Side-chain replacements in a nanobody against a CDC48 N-terminal subdomain

The target is a CDC48 N-terminal subdomain domain-containing protein from Mesangiospermae.

Target sequence: MANQAESFDSKGTKHDFNTVILERKKAPNRLIVDEAINGDNSVVTLHPETMEKLQLFRGDTILIKGKKRKDTIYIALADDTCDEAKIRMNKVVRSNLRVRLGDVVSVH

Starting nanobody, numbered sequentially along the chain: QVQLQESGGGLVQPGGSLRLSCAASGFTIRYATTGWFRQAPGKEREFVAASISLNGKTNYADSVKGRFTISTDNAKNTVYLQMNSLNSGDTAVYYCAATPVFISKLDDESKYDYWGQGTQVTVSS

Co-folded model of the target and the binder:
Amino acid sequence: MANQAESFDSKGTKHDFNTVILERKKAPNRLIVDEAINGDNSVVTLHPETMEKLQLFRGDTILIKGKKRKDTIYIALADDTCDEAKIRMNKVVRSNLRVRLGDVVSVH
Amino acid sequence: QVQLQESGGGLVQPGGSLRLSCAASGFTIRYATTGWFRQAPGKEREFVAASISLNGKTNYADSVKGRFTISTDNAKNTVYLQMNSLNSGDTAVYYCAATPVFISKLDDESKYDYWGQGTQVTVSS
């Protein structure tokens, strides 16, 4: 009956939280892939705070590096529904970058 | 520099129609959220209509639904508000607003970065 998950959750939550904070400080341009709410294959969206931290203006062209050495240029738009640690991209963009929801990409 | 220039306001009889235009410069409305707000004398500015050009999502204040239609012409970088079946409650200064942000709450005026100077619409018998 008793599951060790609660112990791991407490320890893992605290450790994961600190790890997330440190990762953001070290590499703020590394973002977790999330689902888009639009169908445009040339657009990705980021939280306004993230765009400010990365010194991006709305509508800028950015380079996104995915997996398997895939990289491509996209238009960055600000999206206040996107979590600060995340970047929204549709299925076509994810396929081009060889990534899935939850993967990490880097923005340049 | 970003500019929004409204036009098309004027005096109209109840039941009449007007089409407002908002010409944008310094940014591309295709990648923006654009909207219309209005302010009657002695009242706070209120939301009228907004759209996201990229996906066509729109929102309208309940008081104008079915009477007003927002649209865009990306080639002319211009936003329109077609206003039909006007009544005295529609008398106000109408403002064009825009932001190059994909926003979830289209009716939240604090989300709009750029504002025009306004155009007067007067509905009188």
């Amino acid at each position: 009956m008793a599951n060790q998950a609660e112990s791991f959750d407490s320890k893992g939550t605290k450790h994961d939280f600190n790890t997330v904070i440190l990762e953001r400080k070290k590499a703020p341009n590394r973002l977790i892939v999330d689902e888009a709410i639009n169908g445009d294959n040339s657009v990705v969206t980021l939280h306004p705070e993230t765009m400010e931290k990365l010194q991006l203006f709305r509508g800028d062209t950015i380079l996104i590096k995915g997996k398997k050495r895939k990289d491509t240029i996209y238009i960055a738009l600000a999206d206040d529904t996107c979590d600060e640690a995340k970047i929204r991209m549709n299925k076509v963009v994810r396929s081009n970058l060889r990534v899935r929801l939850g993967d990490v990409v880097s923005v340049h | 520099q970003v500019q929004l220039q409204e036009s098309g306001g004027g005096l109209v009889q109840p039941g009449g129609s007007l089409r407002l235009s908002c010409a944008a410069s310094g940014f591309t409305i295709r990648y923006a959220t654009t909207g219309w707000f209005r302010q009657a004398p002695g009242k706070e500015r209120e939301f009228v209509a907004a759209s996201i050009s990229l996906n066509g999502k729109t929102n309208y204040a309940d008081s104008v639904k079915g009477r007003f239609t927002i649209s865009t012409d990306n080639a002319k970088n211009t936003v329109y508000l077609q206003m039909n079946s006007l009544n005295s409650g529609d008398t106000a200064v109408y403002y064009c607003a825009a932001t190059p942000v994909f926003i979830s709450k289209l009716d939240d005026e604090s989300k709009y970065d750029y504002w025009g100077q306004g155009t007067q619409v007067t509905v009188s018998s």

All structures here are modeled, and the effects on binding are computed estimates that no experiment has tested.

Trial 1 makes L54R in CDR2 of the starting nanobody, the first template, and ranks lower. Neither version has a reliable placement on the target, so contacts cannot explain the difference. Leu54 stays.

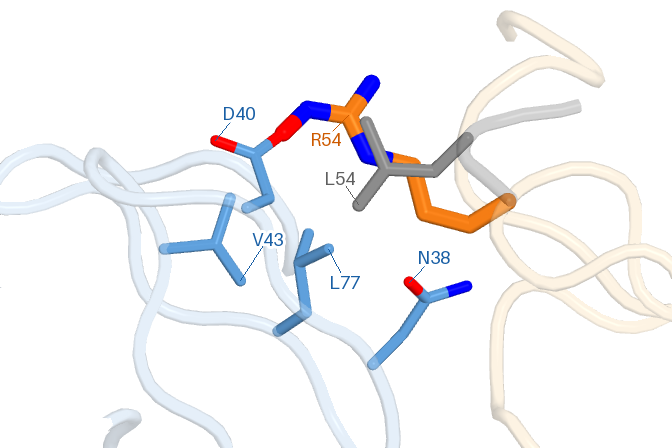
L54R, with the old side chain in gray, the new one in orange, and target residues Asn38, Asp40, Val43 and Leu77 in blue. Throughout, dashed lines are the polar contacts of just the one model drawn; only those that persist from model to model count as bonds in the text.

Trial 2, K111D in CDR3, is disfavored by the calculation. The replacement reverses a charge, but the binding mode remains uncertain and offers no structural explanation. The template keeps Lys111.

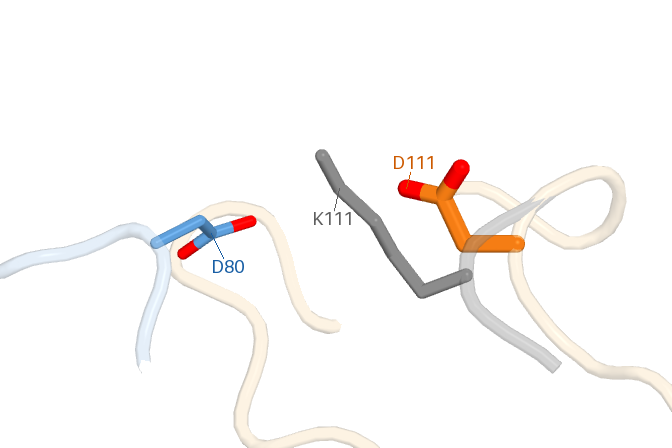
K111D, shown with target Asp80.

Trial 3 introduces V101D in CDR3 and is computed to be unfavorable. A carboxylate takes the place of a small hydrophobic group, again without a trustworthy complex to interpret. Val101 is retained.

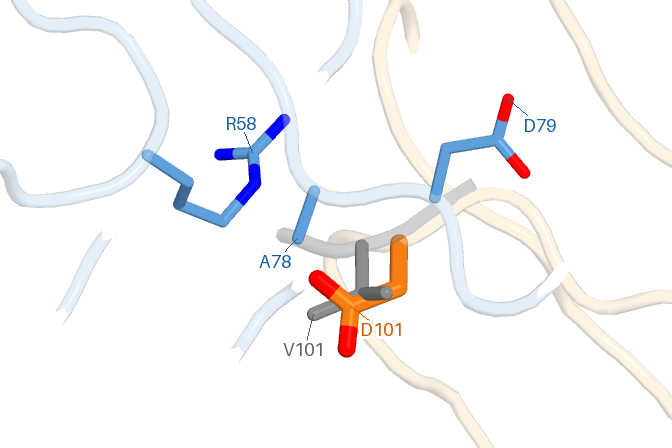
V101D, shown with target Arg58, Ala78 and Asp79.

Trial 4, N55R in CDR2, is predicted to bind much more tightly. With Asn55 the nanobody has no dependable placement, whereas the variant docks with Arg55 in a salt bridge to target Asp79. The long, positively charged side chain probably anchors the loop on this carboxylate, enough to outweigh the nearby positive charge of target Arg88. This variant becomes the template.

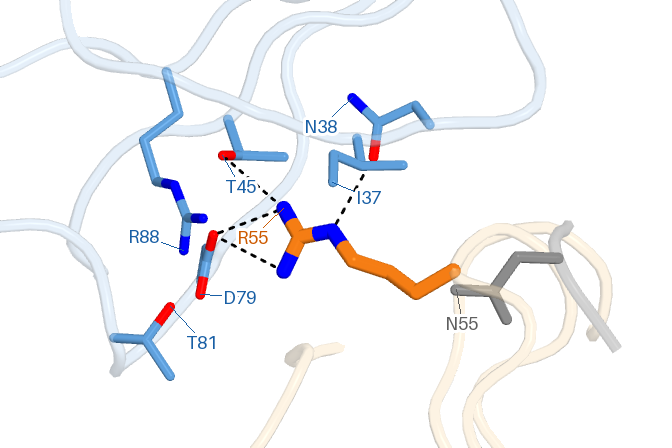
N55R, shown with target Ile37, Asn38, Thr45, Asp79, Thr81 and Arg88.

Trial 5 combines V101F+I103H+S104R in CDR3 and ranks far lower. In the template, Val101 rests against target Ala78, Ile103 grazes target Asp80, and Ser104 makes a backbone hydrogen bond to that same aspartate. The variant no longer docks convincingly. Added bulk may keep the loop from lying along the target, but no single replacement can be blamed, and none is kept.

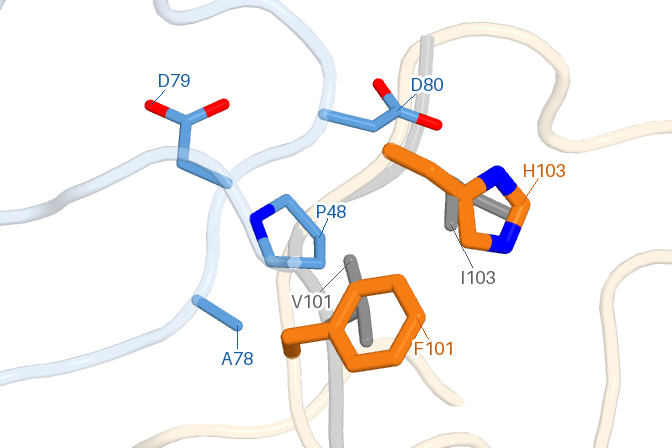
V101F+I103H, with the variant laid onto the template's pose, beside target Pro48, Ala78, Asp79 and Asp80.

Trial 6, L54Y, is expected to reduce affinity. Leu54 shares a main-chain hydrogen bond with target Gly39, while Tyr54 instead hydrogen-bonds to target Asp40 and lies against target Asp40, Val43 and Leu77. Elsewhere, binder Pro100 gains a backbone hydrogen bond to target Arg58, binder Val101 meets target Pro48, and binder Arg55 is no longer close to target Arg88. However, binder Arg30 loses its salt bridge to target Asp40. The lost interactions seem to matter more than the gains, and the template stands.

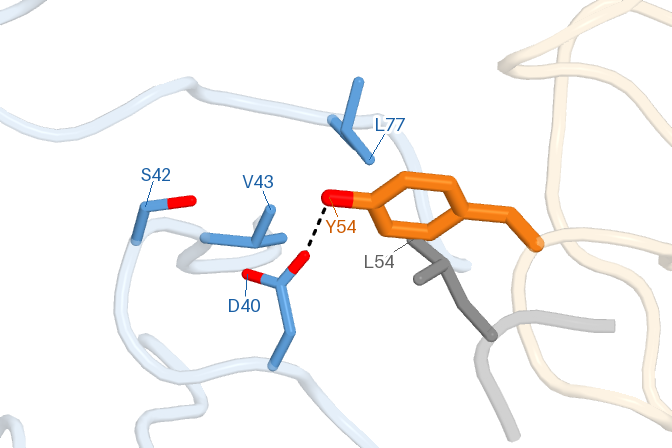
L54Y, shown with target Asp40, Ser42, Val43 and Leu77.

Trial 7 pairs L54V+V101D and is strongly disfavored. The template links Leu54 to target Gly39 and Val101 to target Ala78, but the variant cannot be placed with confidence. An aspartate near target Asp79 and Asp80 could be repelled, although its effect cannot be separated from that of the shorter side chain at binder position 54. Both replacements are dropped.

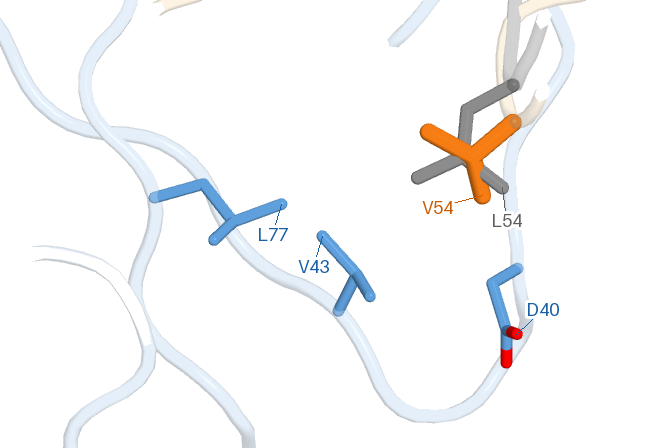
L54V, shown with target Asp40, Val43 and Leu77.

With R55S, trial 8 is predicted to bind more weakly. The salt bridge to target Asp79 disappears, and Ser55 only brushes target Ile37. Removing a positive charge from beside target Arg88 apparently does not make up for this, so Arg55 stays.

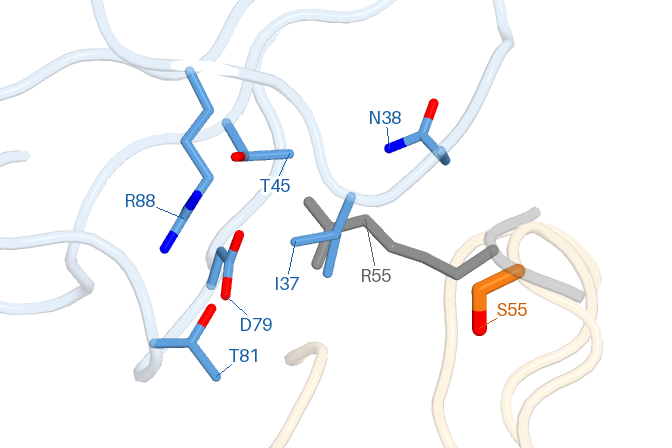
R55S, shown with target Ile37, Asn38, Thr45, Asp79, Thr81 and Arg88.

Trial 9 makes P100R+V101T in CDR3, and the calculation strongly favors it. Pro100 simply leans on target Arg58, while Arg100 keeps that contact and adds a backbone hydrogen bond to it. Thr101 preserves valine's contact with target Ala78, extends to target Asp79, and also hydrogen-bonds to target Arg58. Removing proline frees the backbone, and threonine offers a hydroxyl within a valine-like shape. Either or both may account for the gain, and the pair enters the template.

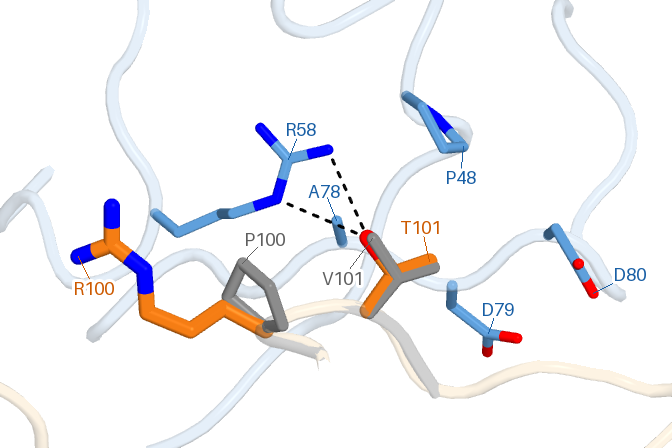
P100R+V101T, shown with target Pro48, Arg58, Ala78, Asp79 and Asp80.

Trial 10, T101V+S104T, is computed to be highly unfavorable. Val101 still touches target Ala78 but gives up the hydrogen bond to target Arg58 and the contact with target Asp79. Binder Arg55 also loses a hydrogen bond to target Thr45. Because Thr104 bonds to target Asp80 just as serine does, the missing hydroxyl at binder position 101 is the likelier cause, though it is not tested alone. The template is unchanged.

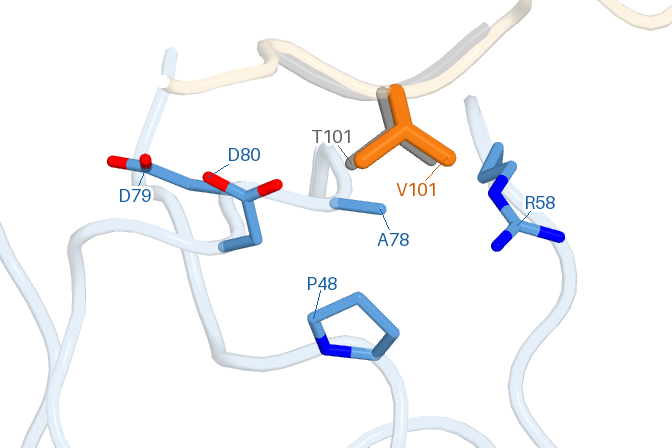
T101V, shown with target Pro48, Arg58, Ala78, Asp79 and Asp80.

Trial 11 introduces L54F+F102I and ranks far below the template. There, Leu54 sits against target Asp40 and Val43, while Phe102 in CDR3 covers target Thr45, Leu77 and Asp79 and pairs its backbone with that of target Ala78 and Asp80. The variant has no credible binding mode. A ring at binder position 54 or branching close to the backbone at 102 could disturb the fit, and neither is carried forward.

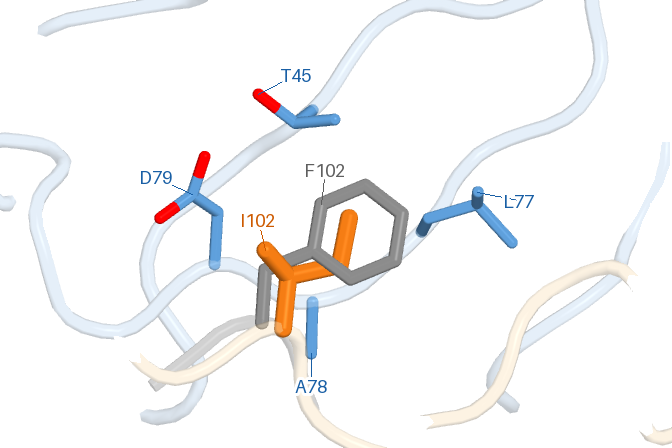
F102I, shown with target Thr45, Leu77, Ala78 and Asp79.

Trial 12 tests S104R alone and is expected to reduce affinity sharply. Ser104 holds target Asp80 through both its backbone and its side chain. The variant docks differently, with Arg104 against target Phe57 and in a salt bridge to target Asp60. The new charge pair appears to be a poor trade for the earlier arrangement, and Ser104 remains.

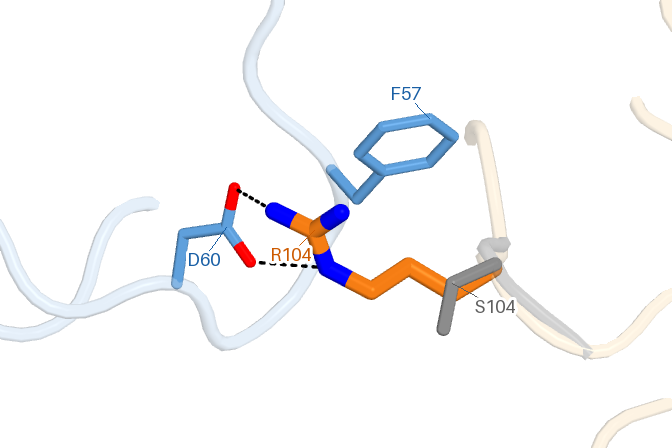
S104R, with the old binder laid onto the new pose, beside target Phe57 and Asp60.

Trial 13, S104H, is predicted to bind much more weakly. His104 keeps the backbone hydrogen bond to target Asp80 and touches target Thr81, but serine's side-chain bond is lost and the nanobody shifts. This template may have trouble fitting a larger residue here without moving, and it keeps its serine.

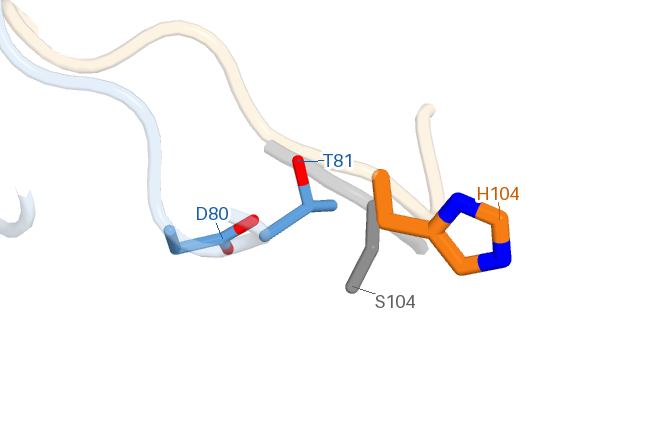
S104H, shown with target Asp80 and Thr81.

In trial 14, R55I is heavily disfavored by the calculation. Ile55 settles against target Asn38 but can supply neither arginine's salt bridge to target Asp79 nor its hydrogen bond to target Thr45. Together with the asparagine and serine versions, this suggests that the position needs both reach and positive charge. Arg55 is retained.

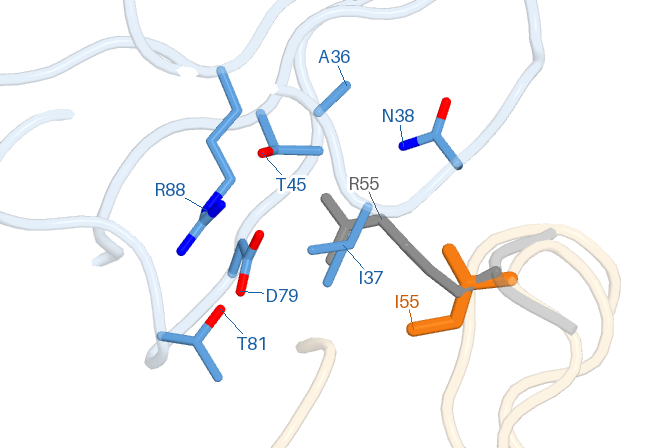
R55I, shown with target Ala36, Ile37, Asn38, Thr45, Asp79, Thr81 and Arg88.

Trial 15 combines K57I+F102L+L106R and ranks higher. Leu102 preserves the backbone pairing with target Ala78 and Asp80 and the contact with target Asp79, while giving up the ring's contacts with target Thr45 and Leu77. In CDR1, binder Tyr31 gains a hydrogen bond to target Asp40 and a contact with target Val43, and binder Leu54 trades target Val43 for Asn38. Binder positions 57 in CDR2 and 106 in CDR3 make no lasting contact before or after. The smaller Leu102 may let the loops settle differently, but its contribution is not isolated. All three replacements join the template.

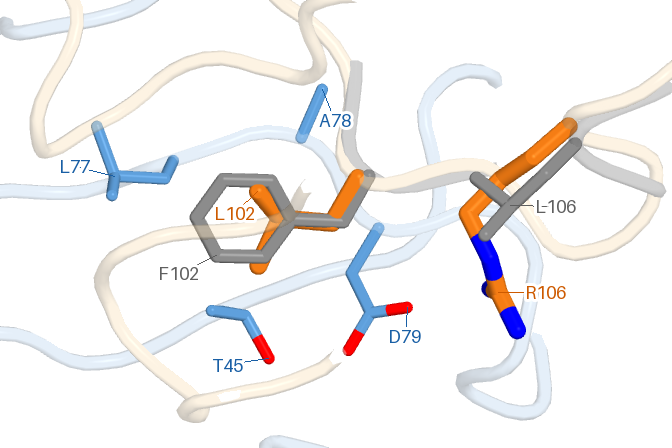
F102L+L106R, shown with target Thr45, Leu77, Ala78 and Asp79.

Trial 16 applies S104R to this template and is expected to enhance affinity. Arg104 gives up serine's side-chain hydrogen bond to target Asp80, keeps the backbone one, and lies along target Thr81. Binder Leu54 also regains its contact with target Val43. The same replacement changes the binding mode in trial 12, so one or more of the replacements from trial 15 apparently allow the loop to accommodate it. Arg104 is carried forward.

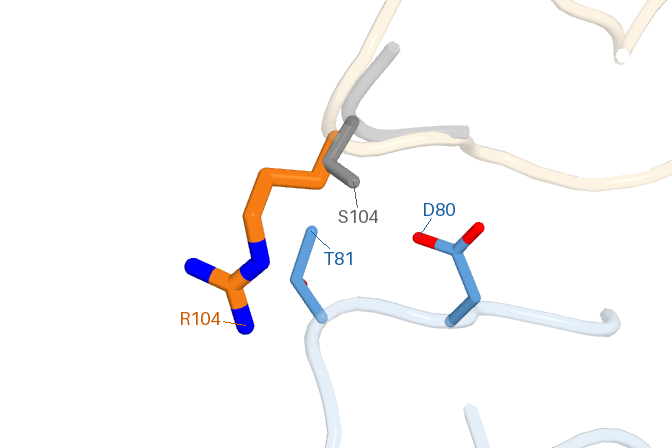
S104R, shown with target Asp80 and Thr81.

Trial 17, L54N+I103W+R104K, is computed to be very unfavorable. In the template, Leu54 nestles among target Asn38, Asp40 and Val43 and bonds to the backbone of target Gly39, Ile103 rests on target Asp80, and Arg104 engages target Asp80 and Thr81. The variant's placement is unreliable, so contacts cannot show which replacement is responsible. None is kept.

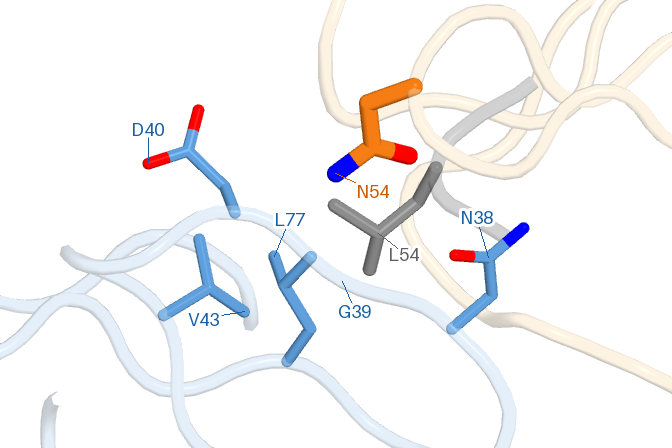
L54N, shown with target Asn38, Gly39, Asp40, Val43 and Leu77.

The best design overall is the template from trial 16, carrying N55R+K57I+P100R+V101T+F102L+S104R+L106R. It ranks far higher than the starting nanobody, and its interface is predicted with confidence.

Final sequence: QVQLQESGGGLVQPGGSLRLSCAASGFTIRYATTGWFRQAPGKEREFVAASISLRGITNYADSVKGRFTISTDNAKNTVYLQMNSLNSGDTAVYYCAATRTLIRKRDDESKYDYWGQGTQVTVSS

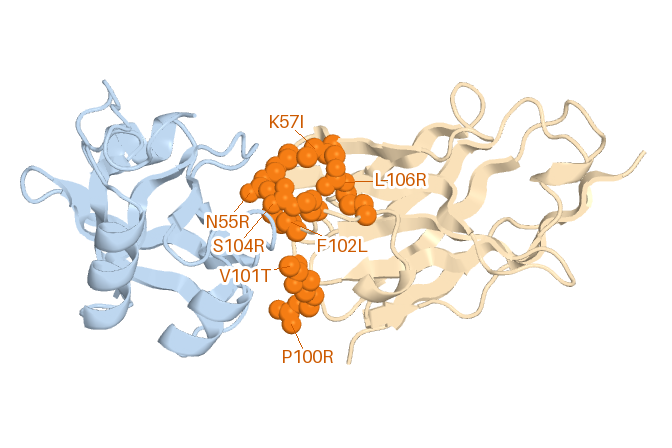
The whole final complex, with the target in pale blue, the binder in pale orange, and side chains that differ from the start as orange spheres.

Against this target, the predictions favor a binder that meets the acidic loops with positive charge and hydrogen bonds. The clearest preference is for arginine at binder position 55, which pairs with target Asp79 and hydrogen-bonds to target Asn38 and Thr45. Beside it, leucine is preferred at 54, fitting against target Asn38, Asp40 and Val43 while its backbone bonds to target Gly39. Binder Arg30 and Tyr31 engage target Asp40 through a salt bridge and a hydrogen bond, respectively, although neither is varied here.

In CDR3, the predictions favor a backbone that runs along target Ala78 to Thr81. Binder Arg100 and Thr101, favored as a pair, hydrogen-bond to target Arg58. Binder Leu102 supplies the backbone pairing, and Ile103 rests on target Asp80. At binder position 104, arginine is favored only with K57I+F102L+L106R present, and without them serine ranks well above arginine or histidine.

The calculations argue against short or hydrophobic residues at binder position 55, arginine or tyrosine at 54, and aspartate at 101. They also disfavor the combinations that bring large aromatic side chains to 54, 101 or 103, and new contacts gained at the cost of the established binding mode.